# Side-chain recognition between a minibinder and a DUF4386 domain-containing protein

Target sequence, from unclassified Gemmatimonadota: MLRVLKDQPDMTQERQRRLERRLSVATLVGGLLVAMYWAMYFTNAVPVGQDDSLASAFESAFPVADALLGILLFAASRALYAGRRTGPFFLVAASATCLYLGFLDLTFYARIGMYWPLTTAGAVELLVNACCIGGGAAALRLGWRLWSAT

Starting binder, 75 residues: DQSELQFLAPHQYFDLLIANFKLILAIAEDDDDDDEDEDEEDDEVDELESEAIRRAGEFIKLLAEAIAERRRERR

Predicted starting complex, target first:
Amino acid sequence: MLRVLKDQPDMTQERQRRLERRLSVATLVGGLLVAMYWAMYFTNAVPVGQDDSLASAFESAFPVADALLGILLFAASRALYAGRRTGPFFLVAASATCLYLGFLDLTFYARIGMYWPLTTAGAVELLVNACCIGGGAAALRLGWRLWSAT
Amino acid sequence: DQSELQFLAPHQYFDLLIANFKLILAIAEDDDDDDEDEDEEDDEVDELESEAIRRAGEFIKLLAEAIAERRRERR
């Protein structure tokens, strides 16, 4: 039984390790994107929410949540690179957090009418939210696949 | 001066965001496909990965150059 298992899985295991290493890069870049966004925000490099006090108050609540997302992304990156079972765990957690934050942010801006008519600030938030939702959904699916294969 | 960093940083940020989004989607498509053209899909994913890393490096370089110029101006 043990010998039969050894004889079969090398190409499948190689492909799975390659997937894990590629996701390690994507999650690392994702974590850097989170850090870069808030670095630009707190240095006033990107005008977000314009002069709308409601939008500004909403965005000011996000740094702690985004810090959690960044930590999960970096943890996923390190664990995936090492091939540890905690890699898919952190990837699923980070992806779910990314989806939650993306839908929350999208719903808020849609409800206050920021997307109608579309402004420059609204376009920025729409692009970020679309990437978070799309990327988060794809990463969540991949994290679940990796978790289920163990 | 911080003005050039503030103007260029949003462009570099969005370029990196889109590159990483493309990378994630390409990884997901490669994982979904049967093994018919696996080598060609691996090359596409490798290109997107390299582009994301390159764009991240370019942003860090621009930040470092802006900081160095600001220090020279303070003197």
């Amino acid at each position: 039984m043990l010998r039969v298992l050894k004889d079969q899985p090398d190409m499948t295991q190689e492909r799975q390790r390659r997937l894990e290493r590629r996701l390690s890069v994507a999650t690392l870049v994702g974590g850097l994107l989170v850090a870069m966004y808030w670095a630009m925000y707190f240095t006033n490099a990107v005008p977000v929410g314009q002069d709308d006090s409601l939008a500004s108050a909403f965005e000011s609540a996000f740094p702690v949540a985004d810090a959690l997302l960044g930590i999960l992304l970096f943890a996923a990156s390190r664990a995936l690179y090492a091939g540890r079972r905690t890699g898919p765990f952190f990837l699923v957690a980070a992806s779910a957090t990314c989806l939650y934050l993306g839908f929350l942010d999208l719903t808020f801006y849609a409800r206050i009418g920021m997307y109608w008519p579309l402004t420059t600030a609204g376009a920025v938030e729409l692009l970020v939210n679309a990437c978070c939702i799309g990327g988060g959904a794809a990463a969540l699916r991949l994290g679940w696949r990796l978790w289920s294969a163990t | 001066d911080q003005s050039e960093l503030q103007f260029l940083a949003p462009h570099q940020y969005f370029d990196l965001l889109i590159a990483n989004f493309k990378l994630i989607l390409a990884i997901a498509e490669d994982d979904d496909d049967d093994d018919e053209d696996e080598d060609e899909e691996d090359d596409e994913v490798d290109e997107l990965e390299s582009e994301a890393i390159r764009r991240a490096g370019e942003f860090i370089k621009l930040l470092a150059e802006a900081i160095a110029e600001r220090r020279r101006e303070r003197r």

The target site was largely helical. A hydrophobic stretch, including Val29, Leu33, Met36, Met40 and Val128, lay beside small residues such as Ala26 and Gly135, with Arg15, Arg18, Arg22, Arg141 and Arg145 at one end. The binder's first helix supplied most of the nonpolar contacts, while acidic residues on both helices and their connecting loop met the arginines.

Nothing was measured: all structures and effects on binding are a model's predictions.

## Step 1: I24F/E49N

I24F/E49N underperformed the starting design in silico. Binder Ile24 had only grazed the target, whereas Phe24 lay against target Leu23, Ala26, Thr27 and Ala139. Position 49 still touched target Val25, but binder Asn20 lost its hydrogen bond to the target's Ala26 backbone, possibly disturbed by the ring. The pair was discarded.

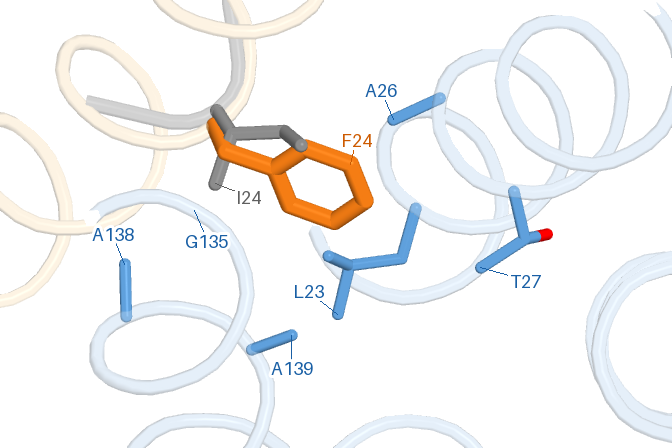
I24F near target Leu23, Ala26, Thr27 and Ala139, with the old side chain gray, the new one orange and target residues blue. Here and below, any dashes link polar atoms that lie close in one sampled model; only those that persist from model to model count as bonds in the text.

## Step 2: I27L/F59G

With I27L/F59G, the modelled interaction was about as strong as at the start. Binder residue 27 exchanged target Leu142 for Leu19, and Gly59 gave up contact with target Met36. New packing elsewhere, including binder Ile60 against target Leu32, may have compensated. Neither substitution was kept.

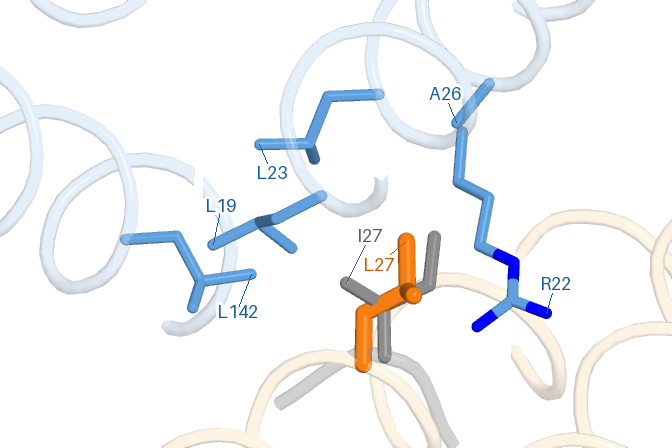
I27L beside target Leu19, Arg22, Leu23 and Leu142.

## Step 3: I24M/D30W

I24M/D30W outperformed the starting design in silico and became the best design so far. Flexible Met24 settled against target Leu23 and Ala139. Binder residue 30 traded a salt bridge with target Arg22 for packing against Arg15, Arg18 and Leu19, plus a backbone hydrogen bond to Arg15. An indole can lie along arginine side chains, which may have helped, although neither substitution was tested alone.

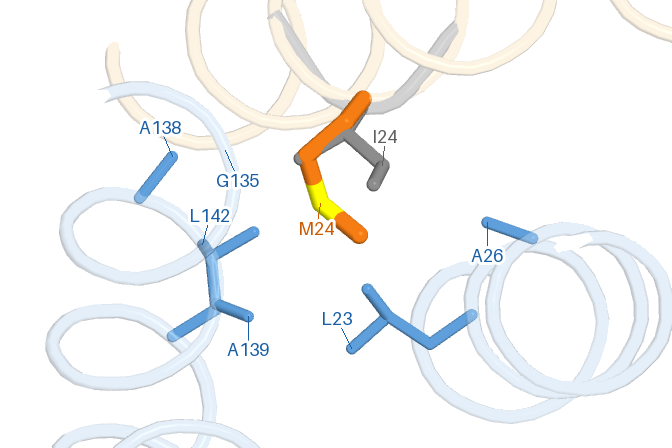
I24M among target Leu23, Ala138, Ala139 and Leu142.

## Step 4: D31V/A56M

The modelled interaction became far weaker with D31V/A56M, which was rejected. Binder Asp31 had formed a salt bridge with target Arg145, and Ala56 had just reached target Met36. Lost charge or added bulk could have mattered, but the variant had no reliable predicted placement to inspect.

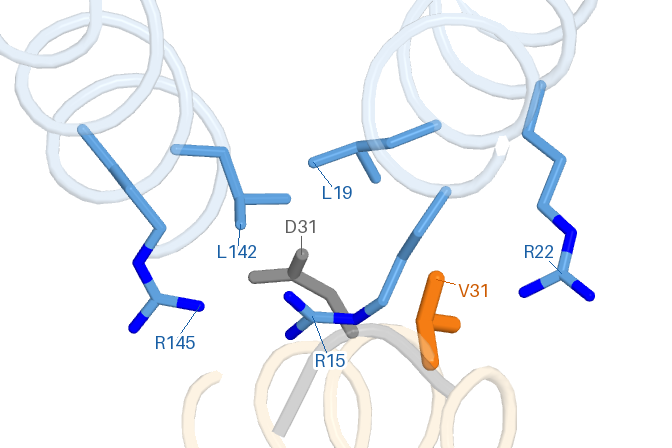
D31V with target Leu19, Leu142 and Arg145.

## Step 5: Y13F/N20L

Y13F/N20L matched the best design so far in silico and was set aside. The binder lost hydrogen bonds to the target backbone at Leu33 and Ala26, yet Phe13 still met Leu33 and Tyr37, and Leu20 covered Ala26 and Val29. Nonpolar contact apparently could stand in for those bonds.

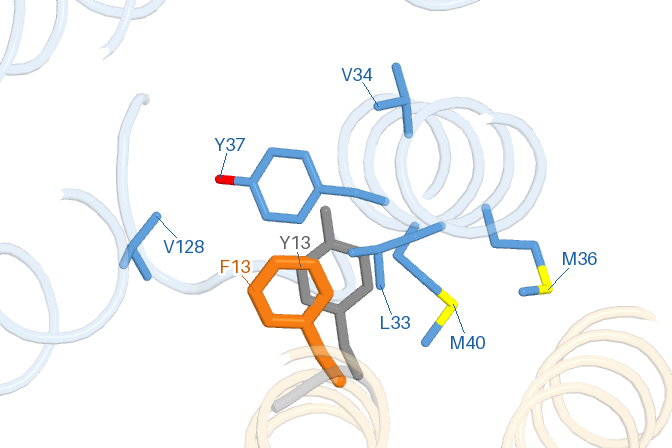
Y13F beside target Leu33, Tyr37 and Met40.

## Step 6: L17Q/E38R/V45E/E49L

L17Q/E38R/V45E/E49L underperformed badly in silico and was dropped. The model could not place this binder with confidence. Gln17 put an amide where leucine had met target Leu33 and Val128, while Arg38 reversed a charge that had paired with target Arg15. Both were plausible liabilities, inseparable from the substitutions facing target Arg22 and Val25.

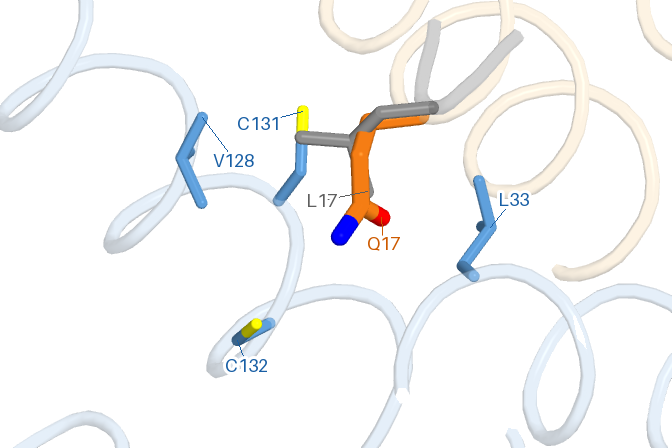
L17Q with target Leu33, Val128 and Cys131.

## Step 7: E38Q/R70K

E38Q/R70K left the modelled interaction essentially unchanged and was not retained. Binder residue 38 lost its salt bridge with target Arg15, and residue 70 its faint contact with target Thr43. That salt bridge therefore seemed dispensable.

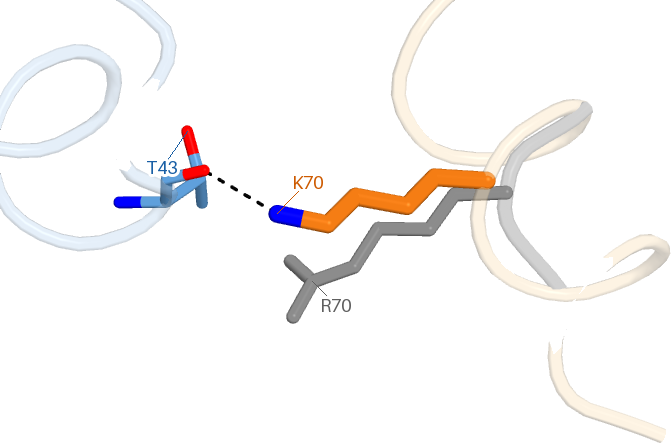
R70K near target Thr43.

## Step 8: P10L/Y13W

The modelled interaction grew stronger with P10L/Y13W, making this the best design so far. Binder Leu10 brushed target Met40, where proline had made no lasting contact. Trp13 preserved tyrosine's hydrogen bond to the target's Leu33 backbone and its packing with Leu33, Tyr37 and Met40. Such similar contacts explained little, though a broader ring or a more regular helix may have contributed.

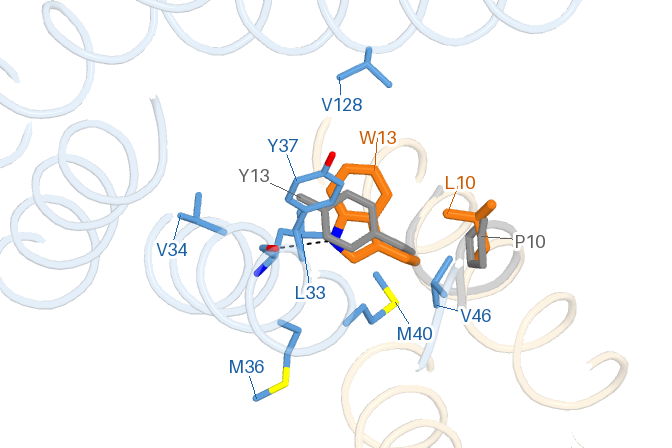
Y13W and P10L near target Leu33, Tyr37 and Met40.

## Step 9: M24F/W30E/D34E/V45Q

In silico, M24F/W30E/D34E/V45Q underperformed the best design so far and was abandoned. Binder Glu30 only skimmed target Arg22, forfeiting tryptophan's contacts with Arg15, Arg18 and Leu19. Phe24 shifted from target Gly135 and Ala138 toward Ala26 and Thr27, while Glu34 stayed clear of the target. A new hydrogen bond from Gln45 to target Arg22 apparently could not compensate.

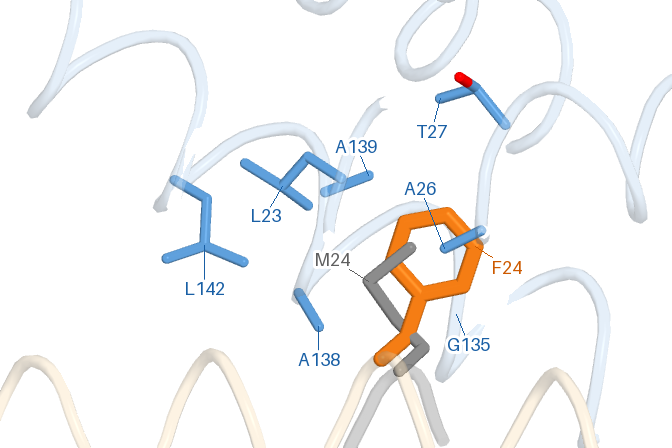
M24F among target Leu23, Ala26, Thr27 and Ala139.

## Step 10: L16F/N20Y/M24F/D42Y

L16F/N20Y/M24F/D42Y made the modelled interaction much weaker and was discarded. Binder Phe16, Tyr20 and Phe24 all found nonpolar partners, but Tyr20 lacked asparagine's hydrogen bond to target Ala26. Tyr42 lost aspartate's salt bridges with target Arg18 and Arg22, although binder Asp43 took them over. Crowding among the new rings was one possible cause.

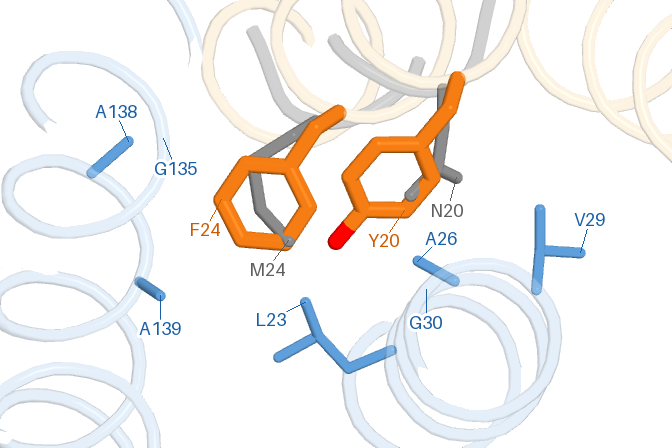
M24F and N20Y near target Leu23, Ala26, Val29 and Gly30.

## Step 11: Q2L/F14L/M24E/E38D

Q2L/F14L/M24E/E38D performed on a par with the best design so far in silico and was not adopted. Binder Leu14 kept target Val124 but released Val128, Glu24 retained only target Gly135, and Asp38 no longer paired with the target's arginines. Position 2 remained unengaged. The tolerance suggested that Met24's packing was not essential.

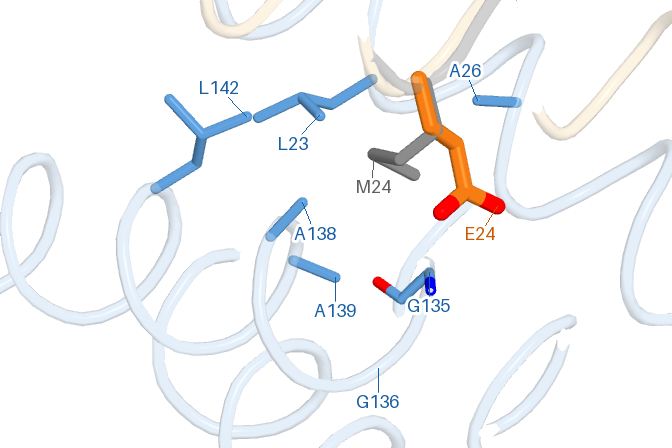
M24E beside target Leu23, Gly135, Ala138 and Ala139.

## Step 12: N20W/E49Q

After N20W/E49Q, the modelled interaction held steady, and the best design so far stood. Binder Trp20 kept the hydrogen bond to the target's Ala26 backbone and extended over Gly30, Leu33 and Gly135. Binder Phe21 and Met24 lost touch with that Gly135, so contact may simply have been redistributed. Gln49 still rested on target Val25.

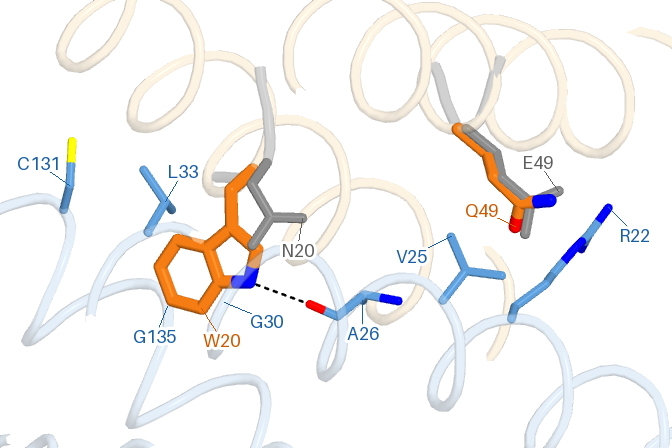
N20W and E49Q with target Val25, Ala26, Gly30, Leu33 and Gly135.

## Step 13: L17Y/R74Q

L17Y/R74Q brought no appreciable change in silico and was left behind. Binder Tyr17 kept leucine's contacts with target Leu33, Val128 and Cys131, and added hydrogen bonds to the backbone of Val128 and Cys132. The cost of taking its hydroxyl out of water may have offset them. Position 74 had no persistent partner either way.

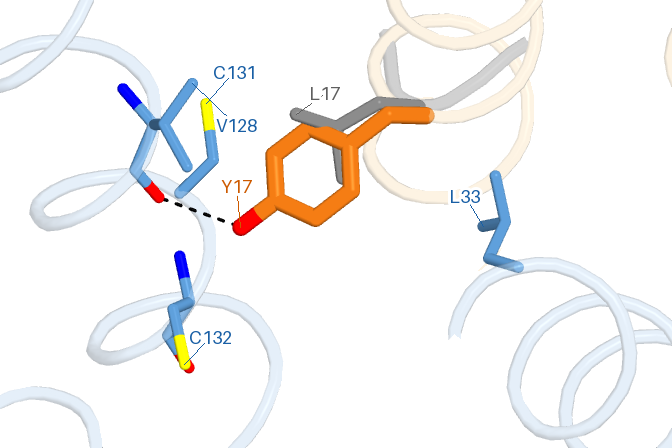
L17Y among target Leu33, Val128, Cys131 and Cys132.

## Step 14: L17M/D31N

The modelled interaction stayed about level with L17M/D31N, which was not carried forward. Binder Met17 reproduced leucine's packing. Asn31 lost the salt bridge with target Arg145, but binder Asp32 picked it up, suggesting that neighboring acids could cover for one another.

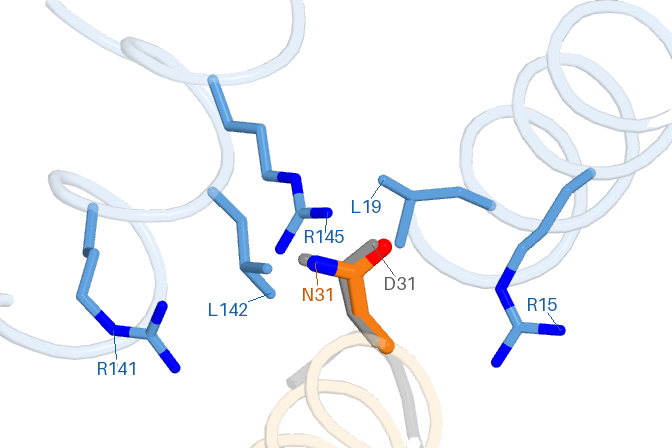
D31N near target Leu19, Leu142 and Arg145.

## Step 15: F14W/N20Y/W30V/L63R

F14W/N20Y/W30V/L63R underperformed by a wide margin in silico and was rejected. Binder Val30 largely vacated the surface formed by target Arg15, Arg18 and Leu19, and Tyr20 again lacked the bond to target Ala26. Arg63 swapped packing on target Met36 for a hydrogen bond to Thr43, while Trp14 moved from target Val124 toward Leu127. Lost nonpolar coverage was a plausible cause.

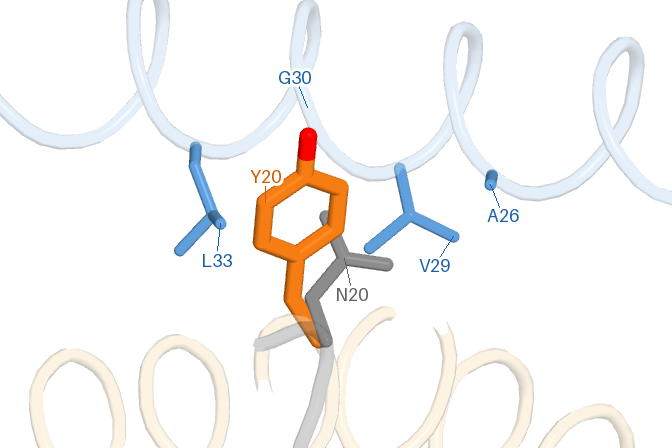
N20Y beside target Ala26, Val29, Gly30 and Leu33.

## Step 16: N20W/L23Y/D32E/F59A

N20W/L23Y/D32E/F59A strengthened the modelled interaction and took over as the best design so far. Binder Tyr23 added target Arg22 and Val25 to leucine's contact with Ala26, and hydrogen-bonded to the Arg22 backbone. Trp20 again bonded to target Ala26 and reached Leu33 and Gly135. Ala59 kept target Met36 but lost Met40, and residue 32 remained at the fringe of target Arg141. Since Trp20 had brought no gain in step 12, Tyr23 was an attractive but unproven explanation.

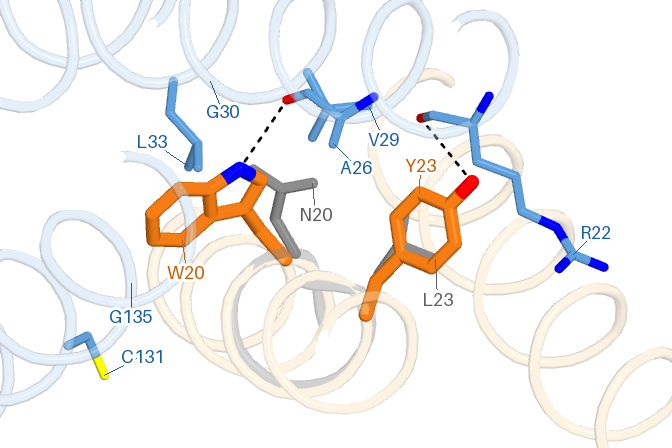
N20W and L23Y with target Arg22, Ala26, Val29, Leu33 and Gly135.

## Step 17: W30T/E49F

With W30T/E49F, the modelled interaction weakened sharply, and the pair was discarded. Binder Thr30 kept the backbone hydrogen bond to target Arg15 but none of tryptophan's packing. Phe49 spread from target Val25 onto Ala26 and Val29, perhaps displacing binder Tyr23, which lost its hydrogen bond to target Arg22 and its contact with Val25.

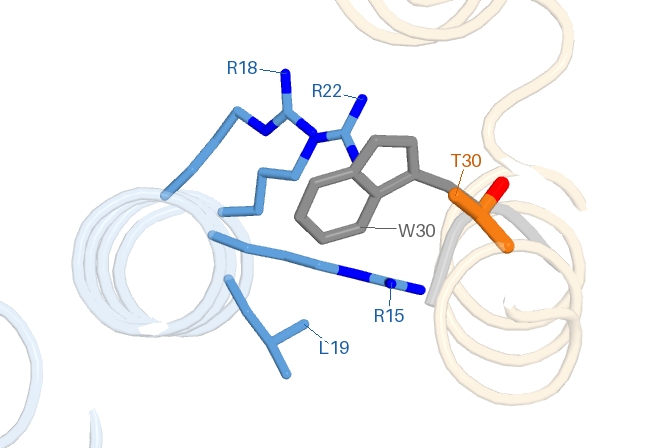
W30T near target Arg15, Arg18 and Leu19.

## The final design

The best design overall came from step 16 and carried P10L/Y13W/N20W/L23Y/I24M/D30W/D32E/F59A. It far outperformed the starting binder in silico, with a confidently predicted interface.

Final sequence: DQSELQFLALHQWFDLLIAWFKYMLAIAEWDEDDDEDEDEEDDEVDELESEAIRRAGEAIKLLAEAIAERRRERR

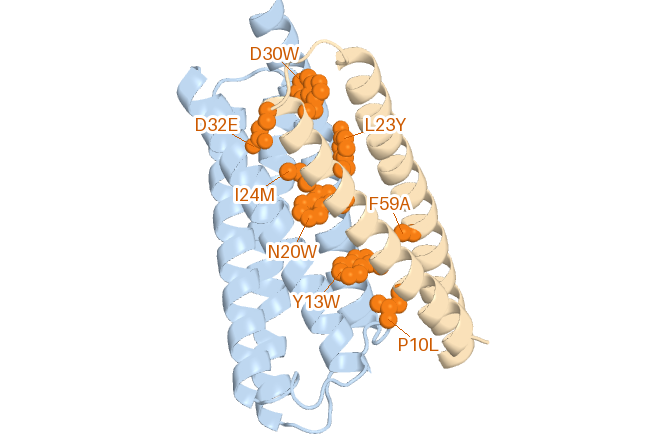
The final complex, with the target pale blue, the binder pale orange and side chains that differ from the start shown as orange spheres.

## What this target wants from a binder

The predictions favored a broad nonpolar face on the binder's first helix, with aromatic side chains that also donated hydrogen bonds to the target backbone: Trp13 to Leu33, Trp20 to Ala26 and Tyr23 to Arg22. Binder position 17 accepted leucine, methionine or tyrosine against target Leu33 and Val128, and flexible methionine suited position 24.

At the target's basic end, they favored binder Trp30 across Arg15, Arg18 and Leu19; every variant replacing it underperformed in silico. Binder Asp31, Asp42 and Asp46 supplied nearby salt bridges, although the charges at 31 and 38 appeared individually expendable.

The predictions argued against phenylalanine at binder position 24, tyrosine at 20, smaller residues at 30 and large hydrophobic residues at 49. Every substitution was made alongside others, so these preferences remain inferences from combinations.